The starting design is a 65-residue helical minibinder. Its third and fourth helices rest against a helical stretch of the target, Outer dynein arm-docking complex subunit 4 from Aculeata. All structures and binding effects described here are computed, and none has been measured.

Target sequence: MVNHQKAISQAKHFASIKKKLLVNEAMVHVKNENYHKAIYLYDKALDLEPNDNNALIARSKCHLLLGEPQKALQDAENALRYKMKNVSMANAIYCKAEALYCIGDFEMSLVYYYRGMRIRPEYGQFRLGVQKAKNAIQNILRKN

Starting binder: LSRSARDAGISEEEAREIFREFRRELYAKEGPNVPPEEMFDAIMEKFKDNPELAAAVIDIMLQSL

This is the structural model for those sequences.
Amino acid sequence: MVNHQKAISQAKHFASIKKKLLVNEAMVHVKNENYHKAIYLYDKALDLEPNDNNALIARSKCHLLLGEPQKALQDAENALRYKMKNVSMANAIYCKAEALYCIGDFEMSLVYYYRGMRIRPEYGQFRLGVQKAKNAIQNILRKN
Amino acid sequence: LSRSARDAGISEEEAREIFREFRRELYAKEGPNVPPEEMFDAIMEKFKDNPELAAAVIDIMLQSL
Repeated sequence: MVNHQKAISQAKHFASIKKKLLVNEAMVHVKNENYHKAIYLYDKALDLEPNDNNALIARSKCHLLLGEPQKALQDAENALRYKMKNVSMANAIYCKAEALYCIGDFEMSLVYYYRGMRIRPEYGQFRLGVQKAKNAIQNILRKN
Repeated sequence: LSRSARDAGISEEEAREIFREFRRELYAKEGPNVPPEEMFDAIMEKFKDNPELAAAVIDIMLQSL
């Protein structure tokens, strides 16, 4: 007779293994700049574990690289709903700020670049983001 | 790792031999460039009636990566 609780535990274990294998293969495709294939593999990984912050952050980066900032924003916001380490949180915040910048919401983009600087002040990408968002806001104000 | 083979009632060396035979057959059909997630699926299908054996073979596959 099959133990029902043992079968559930084994199924979760197998799903966790498969999710990790999918993420690892997606990373190979990111390195080869195959972003559409990487997203397909991240999609399958997130079907198995929807709260995988690192997979959400990685898929958000792929969407940014493909010029899909609305999808990148959704993934970054979903990642920020889950508890994560400061490094991962900074990465999600950076994806959110970049997506907002690409959408044209420069004021909110600036807010999130500053928030990232508070978490990781040594990460120069946030400082560069602050400068470009400020420049974009100034250009709008000059025209108006 | 050895826990999965123990649960399946086999030695680690027996699990390695099972994996080598499985991989040889898989590569004969699909070629040697099978992504790990596809090899995972093939193992789960091959050993679907024996989850402990599937876990032991998966553990060996993971060691080979």

From helix 3, the binder's Phe40 lies among the target's Phe14, Ile17, Lys18 and Leu21. Nearby, Met44 meets target Phe14, Asp41 forms a salt bridge with target Lys18, and Glu37 lies against target Leu21, Leu22 and Glu25. From helix 4, Glu52 pairs with target Lys6, Ala55 touches target Phe14, Ile58 and Leu62 meet target Ile17, and Met61 reaches target Leu21. Each mutant is made from the current lead, the best design so far, and compared with it.

## Mutant 1: I58V

What happens when I58V shortens a hydrophobic side chain on helix 4?

Prediction: Predicted binding is about the same, and the change is not kept. Valine still reaches the target's Ile17, so the extra carbon of isoleucine seems dispensable.

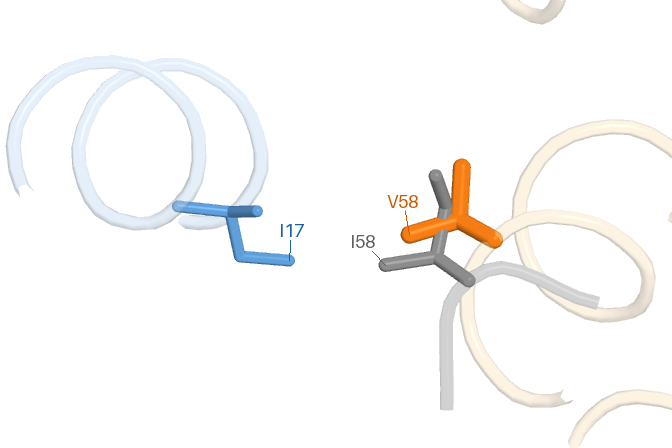
I58V beside target Ile17, with the old side chain gray, the new one orange and target residues blue. Throughout, dashed lines are the polar contacts of just the one model drawn; the discussion ignores those that don't recur across predictions.

## Mutant 2: E37S

How does E37S, from acidic to small and neutral, fare on helix 3?

Prediction: It is predicted to boost binding greatly, and this mutant becomes the current lead. Glu37 holds a negative charge near the target's Glu25. Serine gives up target Leu21 but keeps Leu22 and forms both backbone and side-chain hydrogen bonds with Glu25, which the binder's Pro36 now touches too. Trading repulsion for hydrogen bonding probably explains the gain.

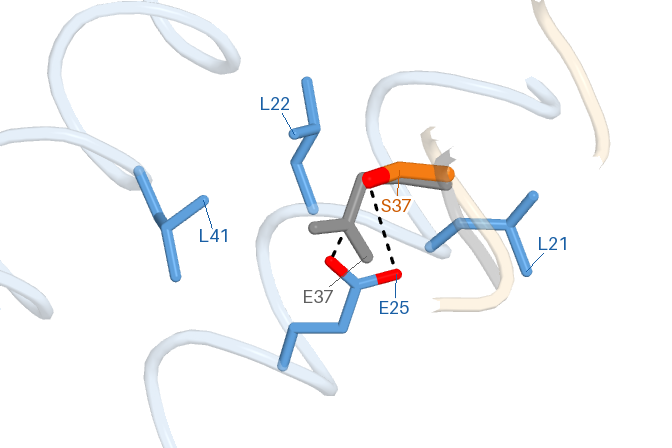
E37S with target Leu21, Leu22, Glu25 and Leu41.

## Mutant 3: E52D

E52D keeps a helix 4 charge on a shorter side chain. Does length matter?

Prediction: The mutant comes out ahead in the prediction and is carried forward. In the E37S model, Glu52 lacks its starting salt bridge and only grazes the target's Gln10. Asp52 pairs with target Lys6 and hydrogen-bonds to Gln10, suggesting that the shorter chain positions the carboxylate better.

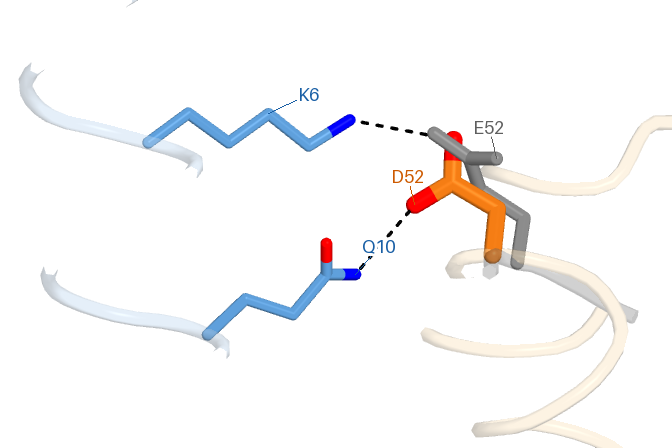
E52D with target Lys6 and Gln10.

## Mutant 4: M44Q

What does M44Q do by placing an amide on helix 3?

Prediction: Predicted affinity decreases, so Met44 stays. Both residues contact the target's Phe14, but a polar amide is probably a poorer partner for that nonpolar ring.

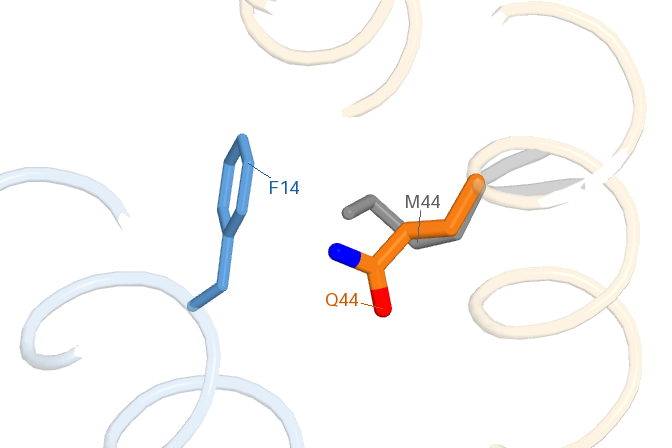
M44Q beside target Phe14.

## Mutant 5: F40H

F40H exchanges one aromatic ring for another on helix 3. What follows?

Prediction: The mutant underperforms in silico and is set aside. Histidine retains the target's Phe14, Ile17 and Leu21 and adds a hydrogen bond to the Phe14 backbone. It loses target Lys18, against which the binder's Asp41 now packs. The new contacts apparently cannot compensate for a smaller, more polar ring.

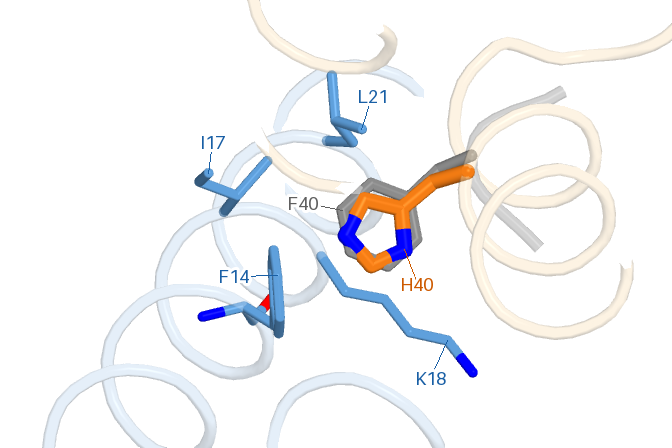
F40H among target Phe14, Ile17, Lys18 and Leu21.

## Mutant 6: S37D

How does the binder respond when S37D replaces a hydroxyl with a carboxylate?

Prediction: Predicted binding is much weaker, and Ser37 remains. Aspartate touches the target's Leu21 and Leu22 but loses the hydrogen bonds to Glu25 and, like glutamate, probably repels it. The binder's Pro36 and Ile58 also lose contact with target Glu25 and Phe14, respectively.

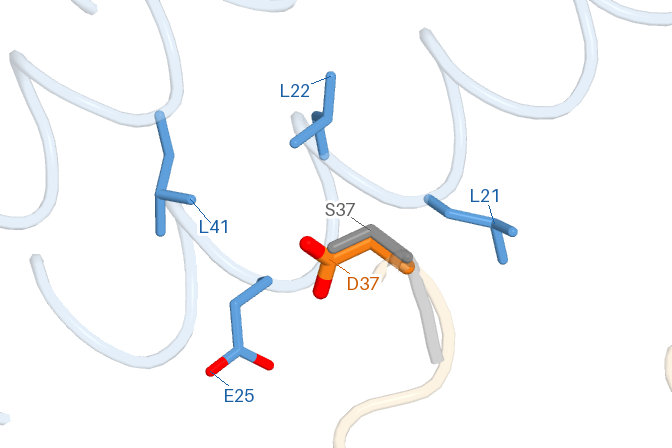
S37D with target Leu21, Leu22, Glu25 and Leu41.

## Mutant 7: M61W

What comes of M61W, which puts a large ring system on helix 4?

Prediction: It is predicted to diminish binding sharply and is dropped. Met61 only brushes the target's Leu21 in the current lead. Tryptophan makes fuller contact, but the binder's Ile58 loses target Phe14, so the bulk may disturb neighboring packing.

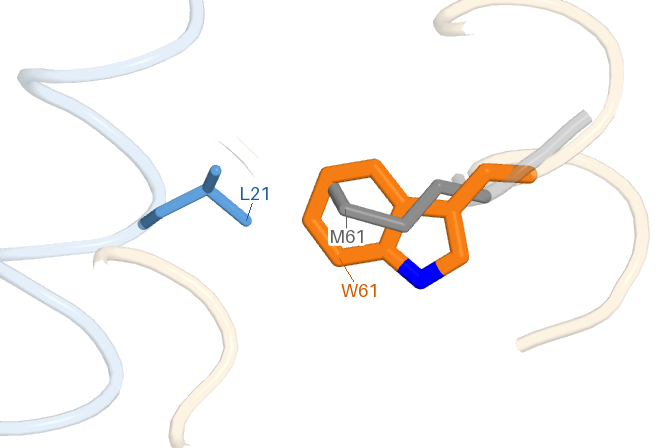
M61W beside target Leu21.

## Mutant 8: F40I

With F40I, how does a branched hydrophobic side chain compare with a ring?

Prediction: It comes out far behind in the prediction, so Phe40 stays. Isoleucine keeps the target's Lys18 and Leu21 but misses Phe14 and Ile17, and the binder's Ile58 also loses Ile17. Hydrophobicity seems insufficient without the ring's reach.

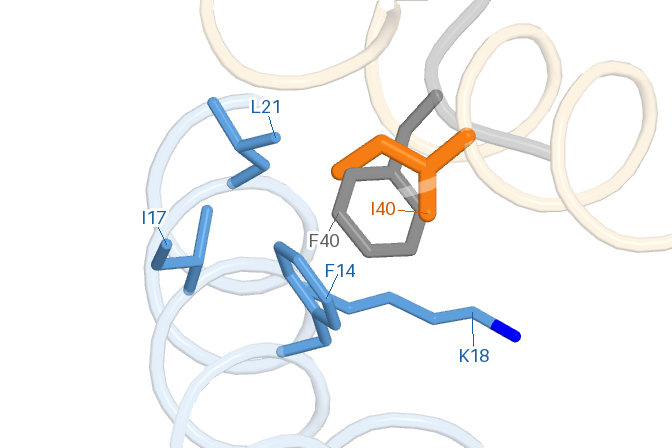
F40I among target Phe14, Ile17, Lys18 and Leu21.

## Mutant 9: S37H

What happens when S37H introduces a larger polar residue?

Prediction: Predicted affinity holds about level, and serine is retained. Histidine preserves the contact with target Leu22 and both hydrogen bonds to Glu25, and also rests against that glutamate. Hydrogen bonding without negative charge appears to matter more than size.

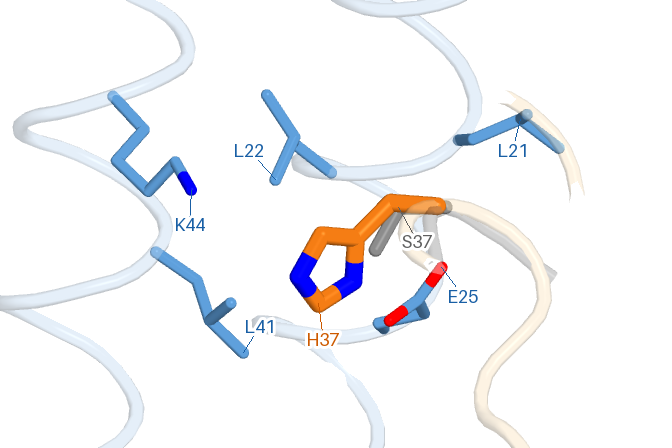
S37H with target Leu21, Leu22, Glu25, Leu41 and Lys44.

## Mutant 10: F40D

F40D trades the ring for a short acid. What is the effect?

Prediction: Predicted affinity decreases steeply, and the change is discarded. The model yields no reliable placement, so new contacts cannot be read. Plausibly, a charge is poorly accommodated where Phe40 covers the target's nonpolar Phe14, Ile17 and Leu21.

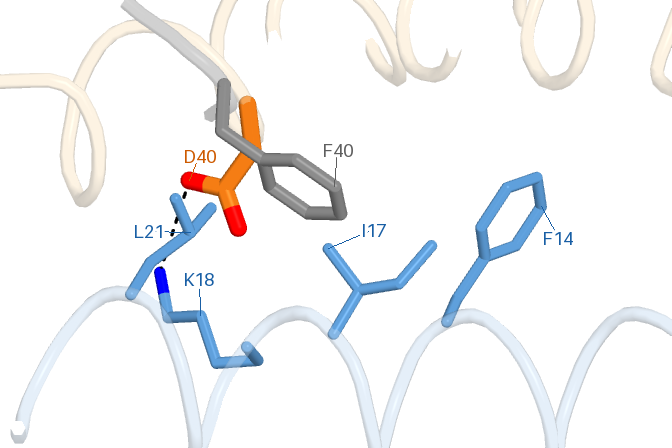
F40D with target Phe14, Ile17, Lys18 and Leu21.

## Mutant 11: F40N

How does a short, neutral amide fare there in F40N?

Prediction: This mutant underperforms badly in silico, leaving the current lead in place. Of Phe40's target partners, asparagine reaches only Leu21. Lost coverage of the patch therefore seems costly even without a charge.

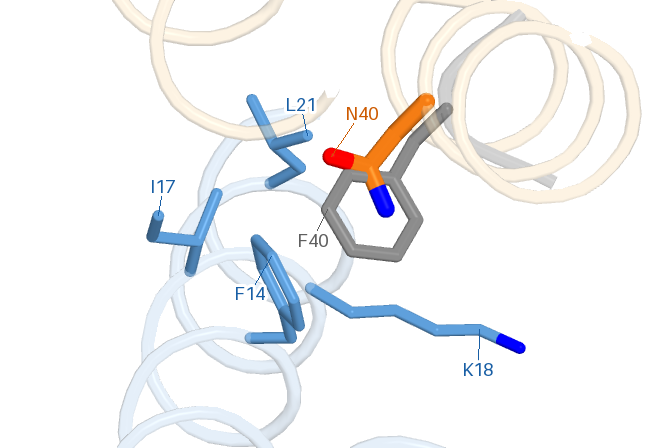
F40N among target Phe14, Ile17, Lys18 and Leu21.

## Mutant 12: M44L

What does M44L do by substituting a branched nonpolar side chain?

Prediction: Computed binding is essentially unchanged, and Met44 stays. Leucine maintains contact with target Phe14, while the binder's Asp41 gains packing against target Lys18. Together with M44Q, this suggests that nonpolar character counts more than exact shape.

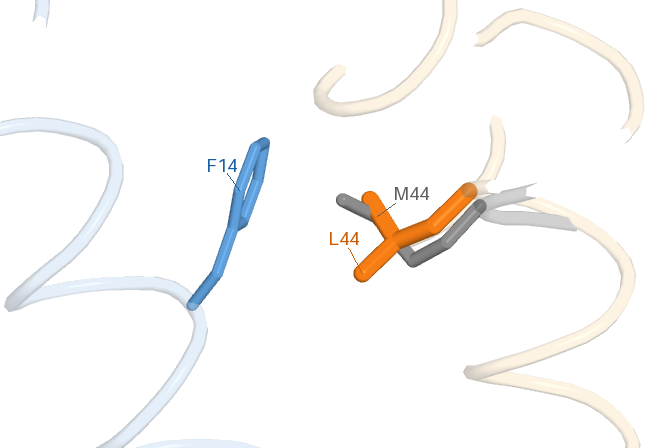
M44L beside target Phe14.

## Mutant 13: E17R

E17R reverses a charge on the binder's helix 2. Does it matter?

Prediction: The mutant outperforms the current lead in silico and replaces it. Neither the binder's Glu17 nor Arg17 touches the target consistently, so contacts do not explain the gain. Longer-range electrostatics or an effect on the binder's own fold is possible.

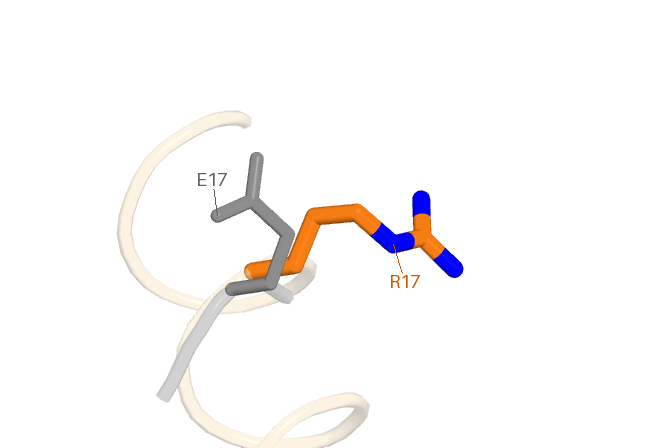
E17R, with no target residue close enough to be drawn.

## Mutant 14: M44L with Arg17

How does M44L fare now that the binder carries Arg17?

Prediction: It again comes out about even in the prediction and is not adopted. Leucine and methionine both lie against the target's Phe14 and appear interchangeable in either background.

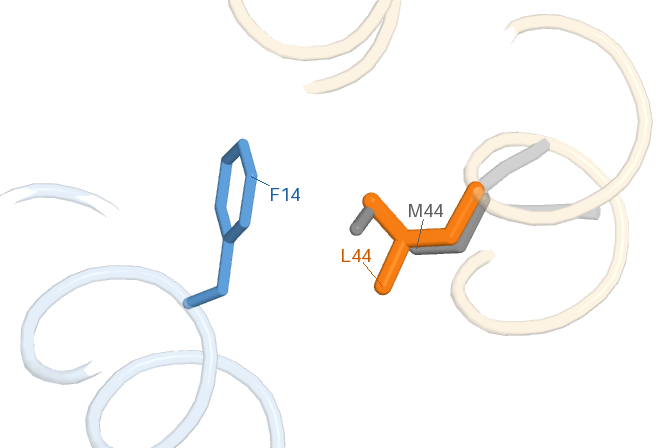
M44L next to target Phe14.

## Mutant 15: A55L

What results when A55L enlarges a side chain on helix 4?

Prediction: Predicted binding scarcely moves, so Ala55 remains. Leucine keeps alanine's contact with the target's Phe14 and also reaches His13. There seems to be room here, but an added contact need not bring a benefit.

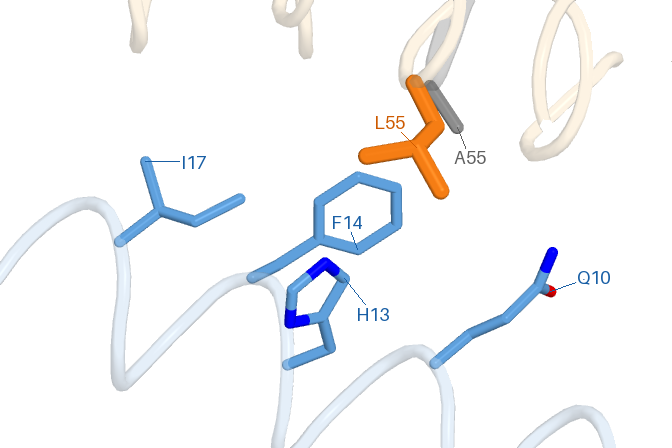
A55L with target Gln10, His13, Phe14 and Ile17.

## Mutant 16: D52W

How does D52W, from a small acid to a large aromatic, turn out?

Prediction: Predicted binding is weaker, and Asp52 is kept. Tryptophan merely skims the target's Val2 and Gln10. Losing the salt bridge to target Lys6 and the hydrogen bond to Gln10 is the likely cost.

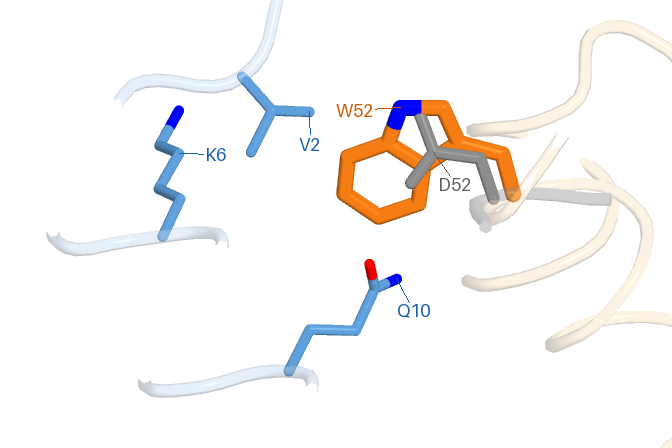
D52W with target Val2, Lys6 and Gln10.

## The final design and what the target favors

The best design combines E37S, E52D and E17R. It comes out far ahead of the start in the prediction, with a confidently modelled interface.

Final binder: LSRSARDAGISEEEARRIFREFRRELYAKEGPNVPPSEMFDAIMEKFKDNPDLAAAVIDIMLQSL

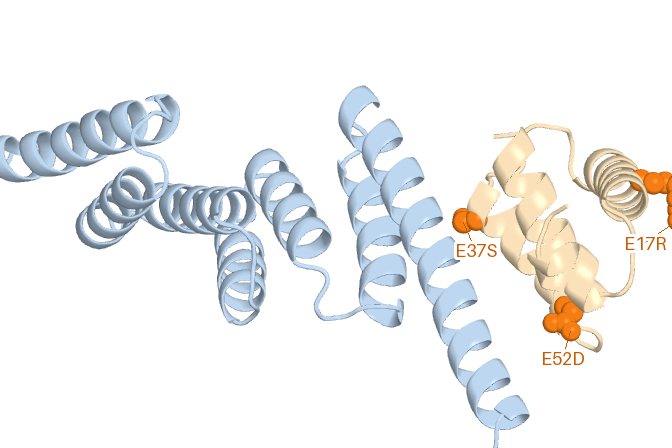
The whole final complex, with the target pale blue, the binder pale orange and side chains that differ from the start as orange spheres.

The predictions favor a binder that covers the target's hydrophobic patch of Phe14, Ile17 and Leu21. Phenylalanine at binder position 40 does this best among the residues tried: histidine falls short, and isoleucine, asparagine and aspartate fall far short. Position 44 favors nonpolar methionine or leucine over glutamine. The binder's Pro36, Ala55, Ile58 and Leu62 complete the packing, with leucine tolerated at 55 and valine at 58.

Around that patch, the predictions favor matched polar partners: serine or histidine at binder position 37 for target Glu25, and aspartate at 52 for target Lys6 and Gln10, alongside the unvaried bridge from Asp41 to target Lys18. Arginine at binder position 17 is favored despite having no consistent contact. The models argue against an acid at 37, loss of the phenyl ring at 40, and tryptophan at 52 or 61.